# Nanobody design against a bacterial YgiT-type zinc finger domain-containing protein

Target sequence: MKCHICGGEVKVATSDMPFKLEANRIVIFKNLPVLQCGQCGEYLIEDPVMARVEEMLDRIDASAELEIVRYAA

Starting nanobody (numbered sequentially along the chain): QVQLVESGGGSVQAGGSLRLSCAASGSSTIFLASAWFRQAPGKGREGVAVILVFGSTLDAVKGRFTISQDNAKNTLYLQMNSLKPEDTAMYYCAASRSIGPNLDYFSPKTYQYWGQGTQVTVSS

All structures and binding outcomes here are computed predictions, not experimental measurements.

## 1. L32F + K109S

L32F + K109S is predicted to destabilize the complex. In the starting nanobody, CDR1 Leu32 rests against the target's hydrophobic Met17, Phe19 and Ile45, while CDR3 Lys109 only grazes target His4 and Ile5. The variant has no reliable binding pose, so the effects of the larger ring and the lost charge cannot be separated.

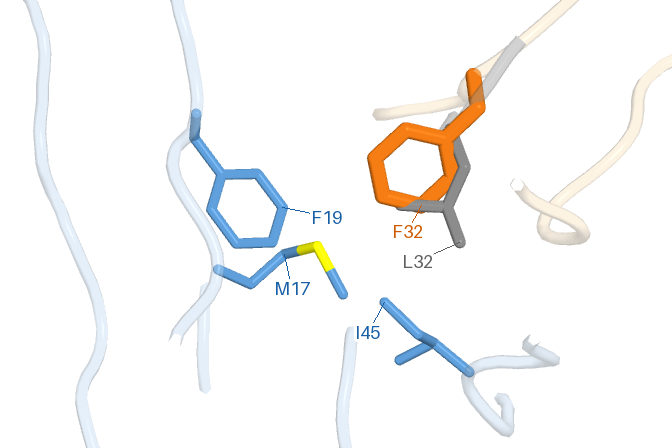
L32F beside target Met17, Phe19 and Ile45, with the old side chain in gray, the new one in orange and target residues in blue. Only one of the repeated predictions is pictured each time, with dashes for its possible hydrogen bonds; the description keeps to bonds found in a majority of the models.

## 2. V53I + L103G

V53I + L103G is predicted to stabilize the complex and becomes the parent sequence. In CDR2, Ile53 keeps valine's contact with target Phe19 and its backbone hydrogen bond to target Lys20. Gly103 gives up leucine's packing against target Ile5 and Glu42, while the binder's Ser98 gains hydrogen bonds to target His4 and Glu42. Removing the leucine may let CDR3 settle against these polar groups, though either swap could be responsible.

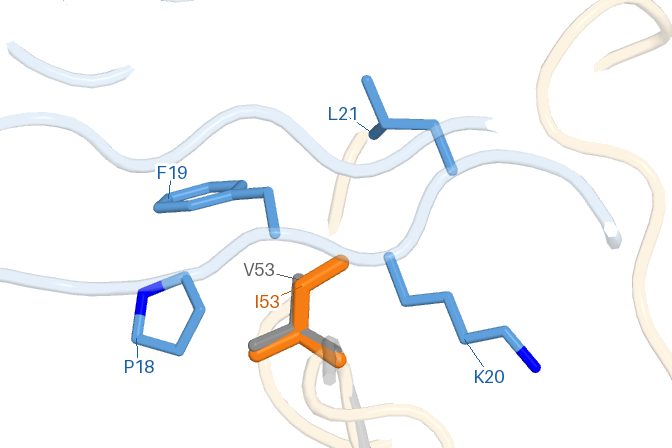
V53I with target Pro18, Phe19, Lys20 and Leu21.

## 3. R97G + S98V + I99L

A large destabilization is predicted for R97G + S98V + I99L. In the parent sequence, this CDR3 stretch pairs like a β-strand with the target backbone, Arg97 with Ile45 and Ile99 with Tyr43. The swaps remove Arg97's salt-bridge partner for target Asp47 and the Ser98 hydroxyl together, which may explain why no dependable pose emerges.

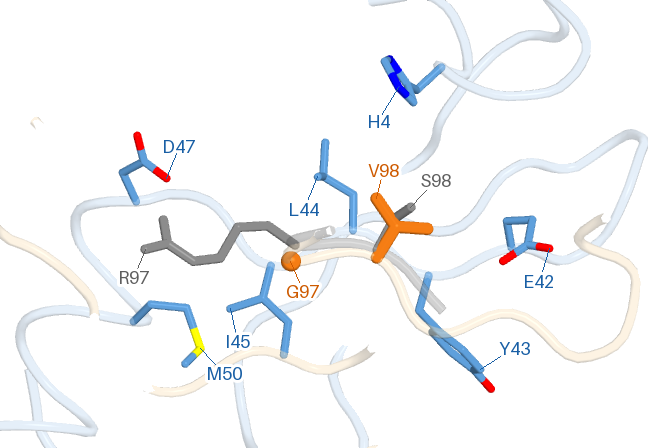
S98V and R97G near target His4, Glu42, Ile45 and Asp47.

## 4. G55W + S98R

G55W + S98R is predicted to destabilize the complex strongly. The binder's Gly55 makes only faint contact with target Lys20, while its Ser98 sits against target Glu42 and Leu44. Both swaps replace a very small residue with a very large one, so crowding is plausible, but the modelled pose is too uncertain to show it.

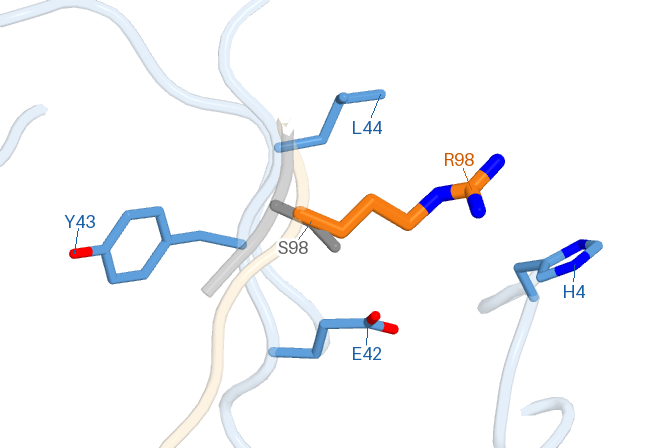
S98R with target His4, Glu42, Tyr43 and Leu44.

## 5. I53M + F54I + Y113I

With I53M + F54I + Y113I, the predicted complex is much less stable and has no trustworthy pose. In the parent sequence, Ile53 and Phe54 cover target Met17, Pro18 and Phe19, and CDR3 Tyr113 lightly contacts target Asp47. The replacements are all hydrophobic, which suggests that nonpolar character alone is not enough at these sites.

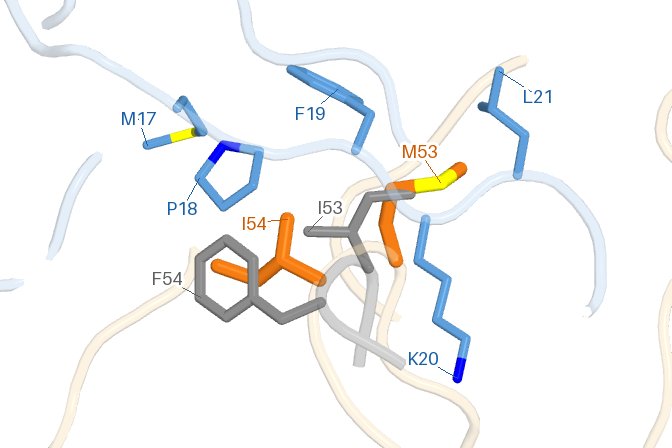
I53M and F54I along the target stretch from Met17 to Leu21.

## 6. T29K + I30L + I53V

T29K + I30L + I53V leaves the predicted stability about unchanged, and the parent sequence stays. Binder positions 29 and 30 still hydrogen-bond to target Glu54 through their backbones, which requires no particular side chain. Leu30 covers target Phe19, Met50 and Glu54 as isoleucine does, and the binder's Val53 keeps the contacts with target Phe19 and Lys20.

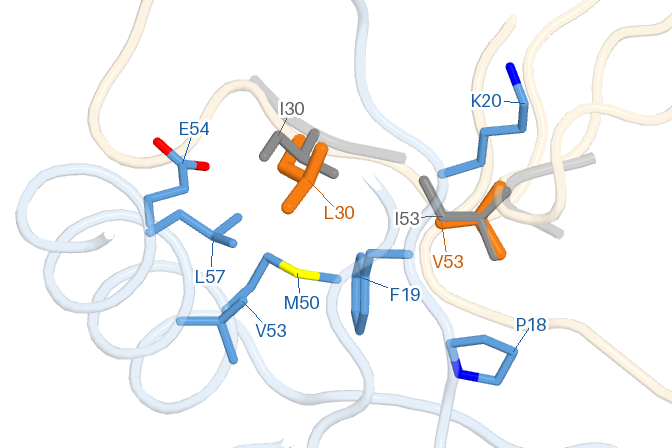
I30L and I53V among target Phe19, Lys20, Met50 and Glu54.

## 7. T29Y + R97M + P101E

T29Y + R97M + P101E is predicted to destabilize the complex severely, leaving its pose unresolved. Methionine could mimic binder Arg97's packing against target Met50, but not its salt bridge to target Asp47. The other swaps add bulk at binder Thr29, near target Glu54, and charge at binder Pro101, beside target Cys40 and Gly41, so the cause remains open.

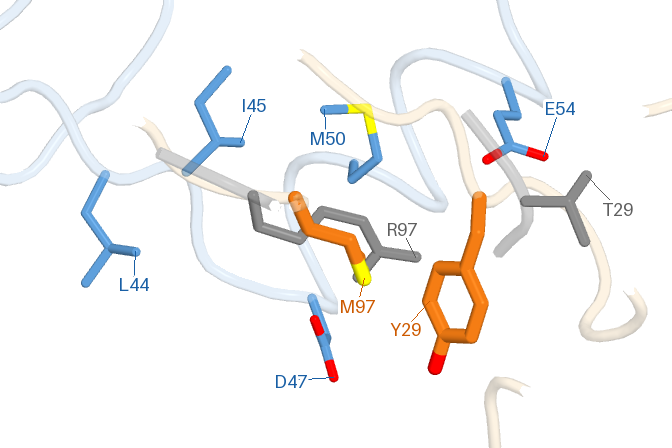
R97M and T29Y laid onto the parent sequence's pose, with target Ile45, Asp47, Met50 and Glu54.

## 8. L32F + F54D

L32F + F54D is predicted to stabilize the complex greatly and becomes the parent sequence. The binder's Phe32 keeps leucine's contacts with target Phe19 and Ile45 and also reaches target Met50. Binder position 54 moves from target Met17 and Pro18 to Lys20 and Leu21, where the aspartate forms a salt bridge with the lysine. Binder Ile53 shifts from target Phe19 to Leu21, and binder Ile99 picks up target Met17.

A better-filled hydrophobic patch and a new charge pair could both contribute. L32F also appears in design 1, so its effect seems to depend on the accompanying swaps.

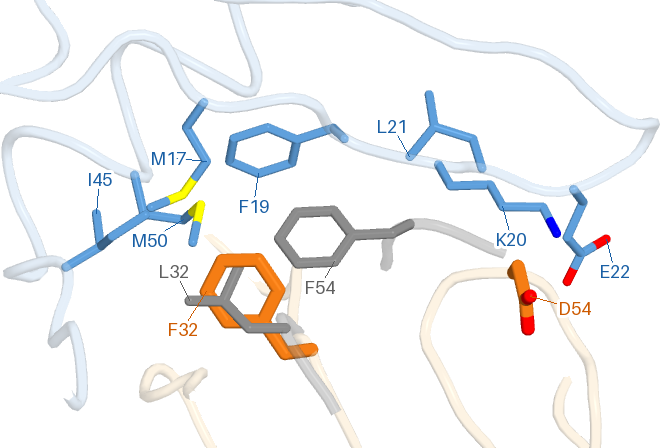
L32F and F54D with target Phe19, Lys20, Leu21, Ile45 and Met50.

## 9. S28D + F32I + S98L

S28D + F32I + S98L is predicted to destabilize the complex markedly. The binder's Ser28 hydrogen-bonds to target Glu54, which an aspartate would be expected to repel. The design also loses the Phe32 ring and the Ser98 hydroxyl that bonds to target Glu42. Any of these could matter, and no credible pose is available to distinguish them.

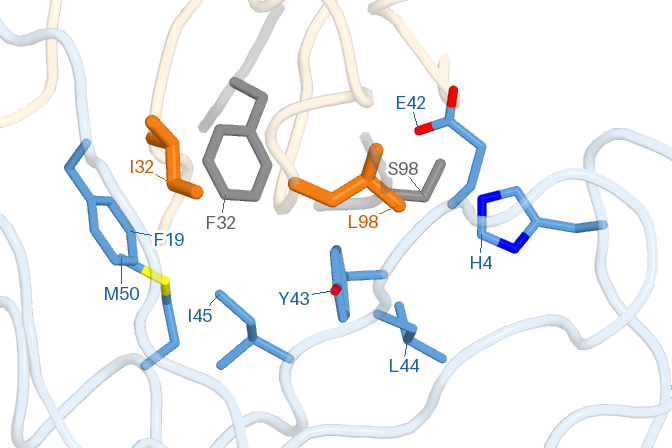
S98L and F32I near target Phe19, Glu42, Leu44, Ile45 and Met50.

## 10. S27E + R97Q

The prediction for S27E + R97Q is a strong destabilization. Binder Gln97 retains the backbone bond to target Ile45 and the contact with target Met50, but loses the salt bridge to target Asp47. Binder Glu27, replacing a serine at the edge of the interface, brings a negative charge close to that same aspartate. Together they appear to turn attraction into repulsion.

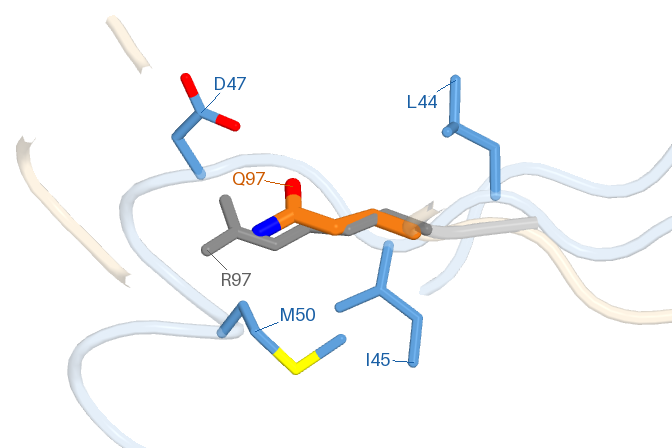
R97Q with target Leu44, Ile45, Asp47 and Met50.

## 11. G55S + R97K

G55S + R97K is predicted to destabilize the complex. Binder Lys97 keeps arginine's contacts, including the salt bridge to target Asp47, and binder Ser55 adds a hydrogen bond to target Glu22. The binder's Asn102 loses its bond to the backbone of target Cys40, but the contacts do not clearly account for the outcome.

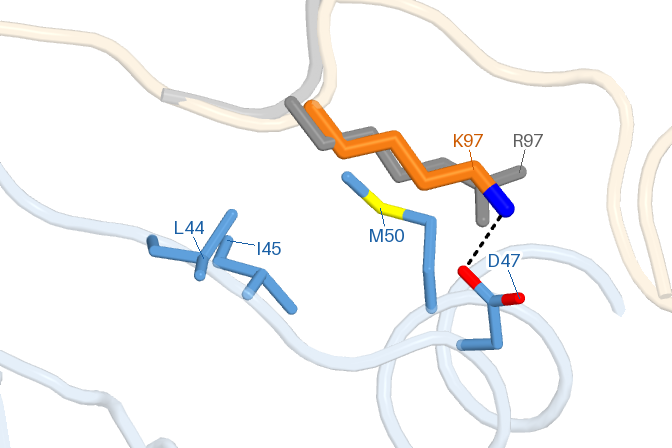
R97K beside target Ile45, Asp47 and Met50.

## 12. S28K + F32I + D54S

S28K + F32I + D54S is predicted to destabilize the complex heavily, and its pose is uncertain. Lysine at binder position 28 might suit target Glu54. However, the design gives up both the Phe32 ring over the target's hydrophobic patch and the Asp54 charge opposite target Lys20, two features introduced in design 8.

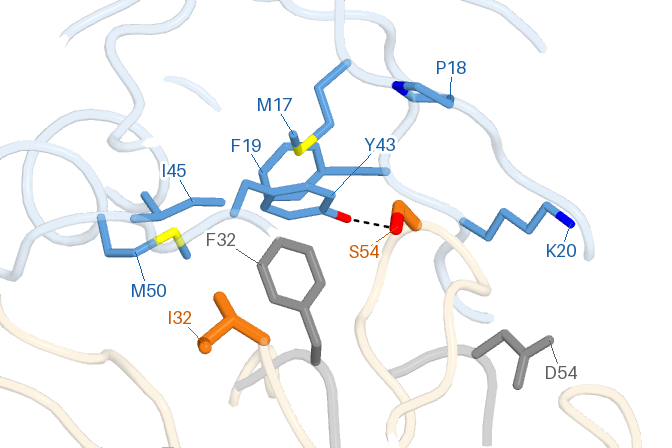
F32I and D54S with target Phe19, Lys20, Ile45 and Met50.

## 13. R97K + S98E

R97K + S98E is predicted to leave the complex far less stable, with no well-defined pose. Design 11 shows that lysine at binder position 97 can reach target Asp47, so suspicion falls on the glutamate. It replaces a small hydrogen-bond donor with a longer acid next to target Glu42, although the two designs have other differences.

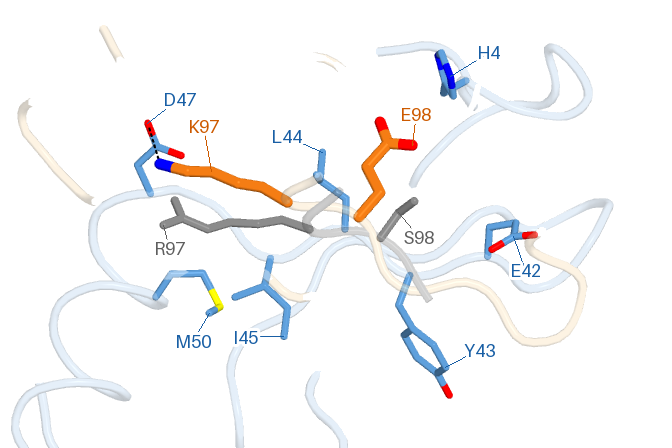
S98E and R97K near target His4, Glu42, Ile45 and Asp47.

## 14. I53F + I99E

I53F + I99E is predicted to destabilize the complex sharply. The binder's Ile99 lies against target Met17 and Tyr43, a largely nonpolar setting where a carboxylate would probably be costly. A ring at binder position 53 may also fit poorly against target Leu21. Neither idea can be checked without a reliable pose.

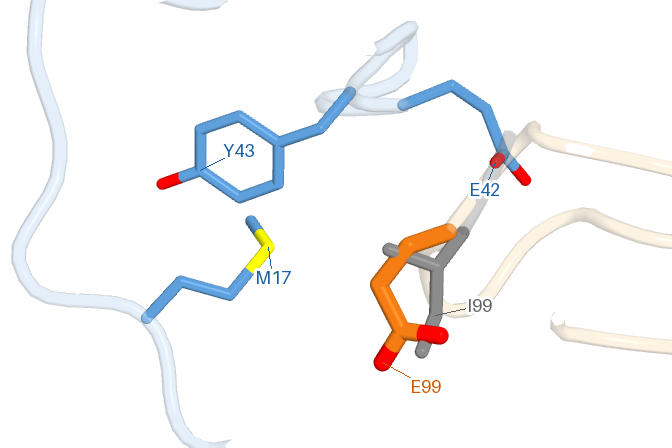
I99E with target Met17, Glu42 and Tyr43.

## 15. I30R + F32I + I99L

For I30R + F32I + I99L, a large destabilization is predicted. Binder Arg30 gains a salt bridge to target Glu22, but Ile32 contacts only target Phe19, losing Ile45 and Met50. Binder Leu99 keeps its backbone pairing with target Tyr43 while losing the packing against it and the bond to target Glu42. The new charge pair apparently cannot make up for these losses.

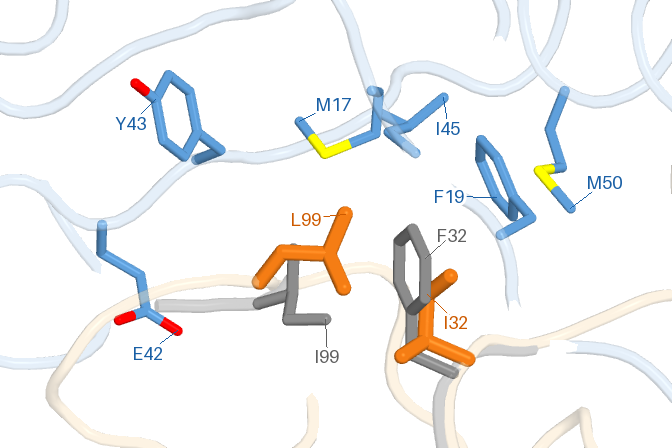
I99L and F32I among target Met17, Phe19, Tyr43, Ile45 and Met50.

## 16. I30L + S34V + K109S

I30L + S34V + K109S is predicted to stabilize the complex and becomes the parent sequence. The swapped residues' contacts explain little. Leu30 still lies against target Met50 and Glu54, Val34 has no consistent target contact, and Ser109 only brushes target His4 and Ile5. Elsewhere, the binder's framework Lys73 gains a salt bridge to target Glu22, so the benefit may be indirect.

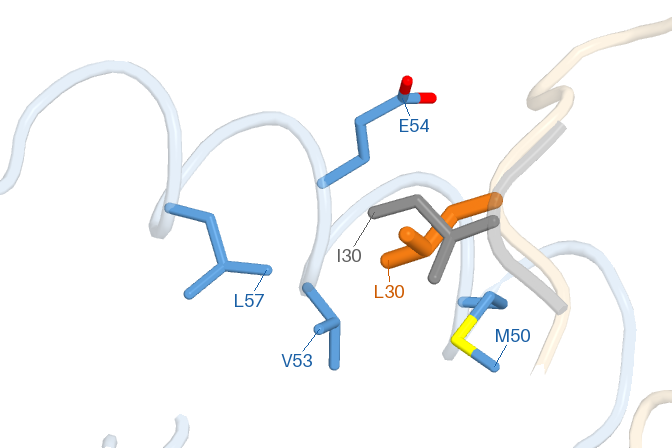
I30L against target Met50, Val53, Glu54 and Leu57.

## 17. S98T + P101Q

S98T + P101Q is predicted to destabilize the complex. Despite keeping a hydroxyl, binder Thr98 loses serine's hydrogen bonds to target His4 and Glu42 and its contact with target Leu44. Binder Gln101 and Asn102 gain backbone bonds to target Glu42, while Ile99 loses its own. The extra methyl group or the missing proline may be rearranging CDR3.

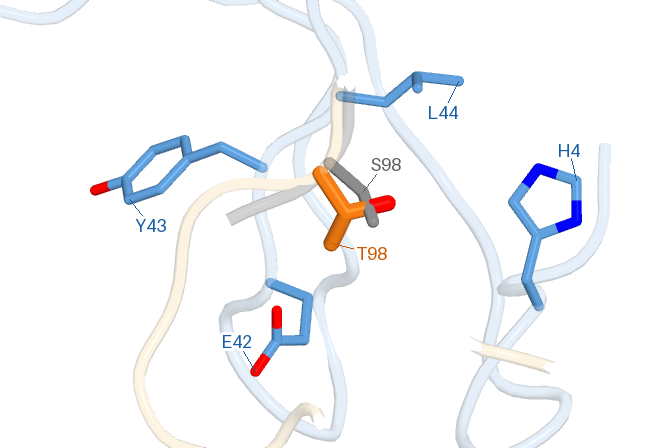
S98T with target His4, Glu42, Tyr43 and Leu44.

## 18. D54H + P101Y

D54H + P101Y is predicted to destabilize the complex considerably. Binder His54 still touches target Lys20 and Leu21 but lacks aspartate's negative charge, and Tyr101 makes hardly any contact. The binder also loses hydrogen bonds from Ile99 to target Glu42 and from Gln112 to target His4. Design 17 loses the same two, which suggests that Pro101 helps hold CDR3 in shape.

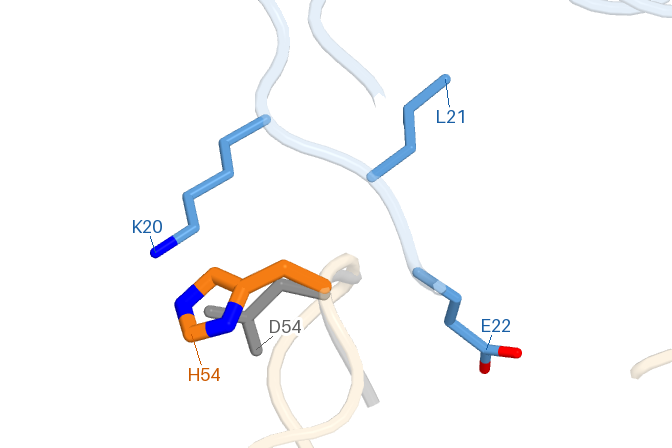
D54H beside target Lys20, Leu21 and Glu22.

## 19. L30Y + S98T

L30Y + S98T is predicted to destabilize the complex substantially. Binder Tyr30 reaches target Phe19 and hydrogen-bonds to the backbone of target Lys20, but Phe32 loses target Phe19 and Met50, as though displaced by the new ring. Binder Thr98 again lacks serine's hydrogen bonds to target His4 and Glu42.

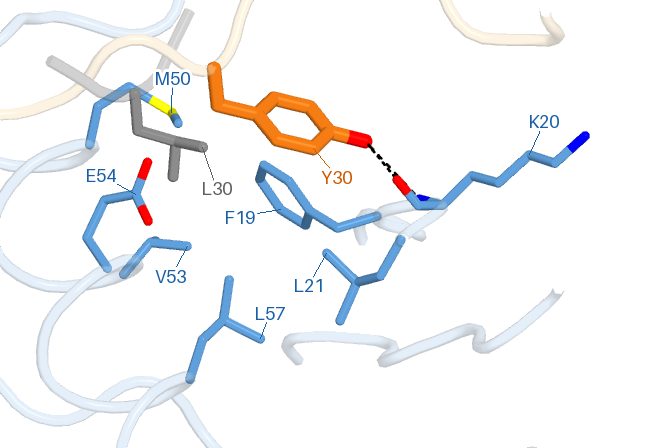
L30Y with target Phe19, Lys20, Met50 and Glu54.

## Final sequence and target preferences

Design 16 is the best overall, with a confidently modelled interface and much greater predicted stability than the starting complex. It carries I30L + L32F + S34V + V53I + F54D + L103G + K109S.

Final nanobody: QVQLVESGGGSVQAGGSLRLSCAASGSSTLFFAVAWFRQAPGKGREGVAVILIDGSTLDAVKGRFTISQDNAKNTLYLQMNSLKPEDTAMYYCAASRSIGPNGDYFSPSTYQYWGQGTQVTVSS

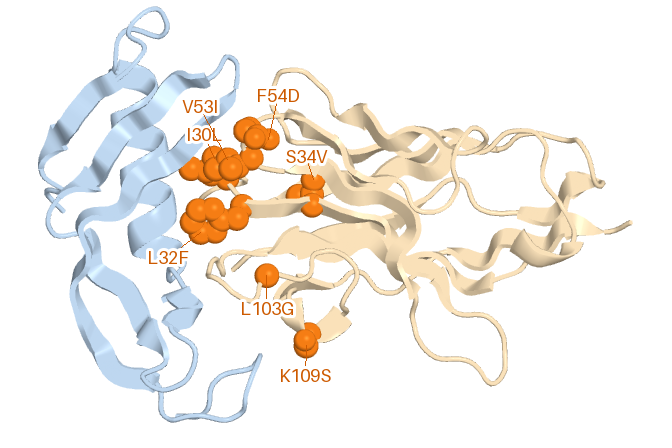
The final complex, with the target in pale blue, the binder in pale orange and side chains that differ from the start as orange spheres.

Because swaps always come in groups, preferences at single positions are inferences. The predictions favor a CDR3 that pairs with the target backbone at Tyr43 and Ile45. It is best served by Arg97 opposite target Asp47, a small Ser98 bonding to target His4 and Glu42, and a hydrophobic Ile99 against target Met17 and Tyr43. Pro101 and Gly103 may help the loop sit there.

In CDR1, the predictions favor Phe32 over target Phe19, Ile45 and Met50, with leucine or isoleucine at position 30 and Ser28 bonding to target Glu54. In CDR2, they favor an aliphatic residue at position 53 against target Leu21 and Asp54 near target Lys20, although that salt bridge does not persist in the final model. Framework Lys73 complements target Glu22.

The predictions argue against placing acids near the target's Glu42, Asp47 or Glu54, enlarging binder Ser98, replacing Arg97 or Ile99, and shrinking or crowding Phe32. An added hydrogen bond or salt bridge is not expected to help if it comes at the cost of that packing or of the CDR3 hydrogen bonds.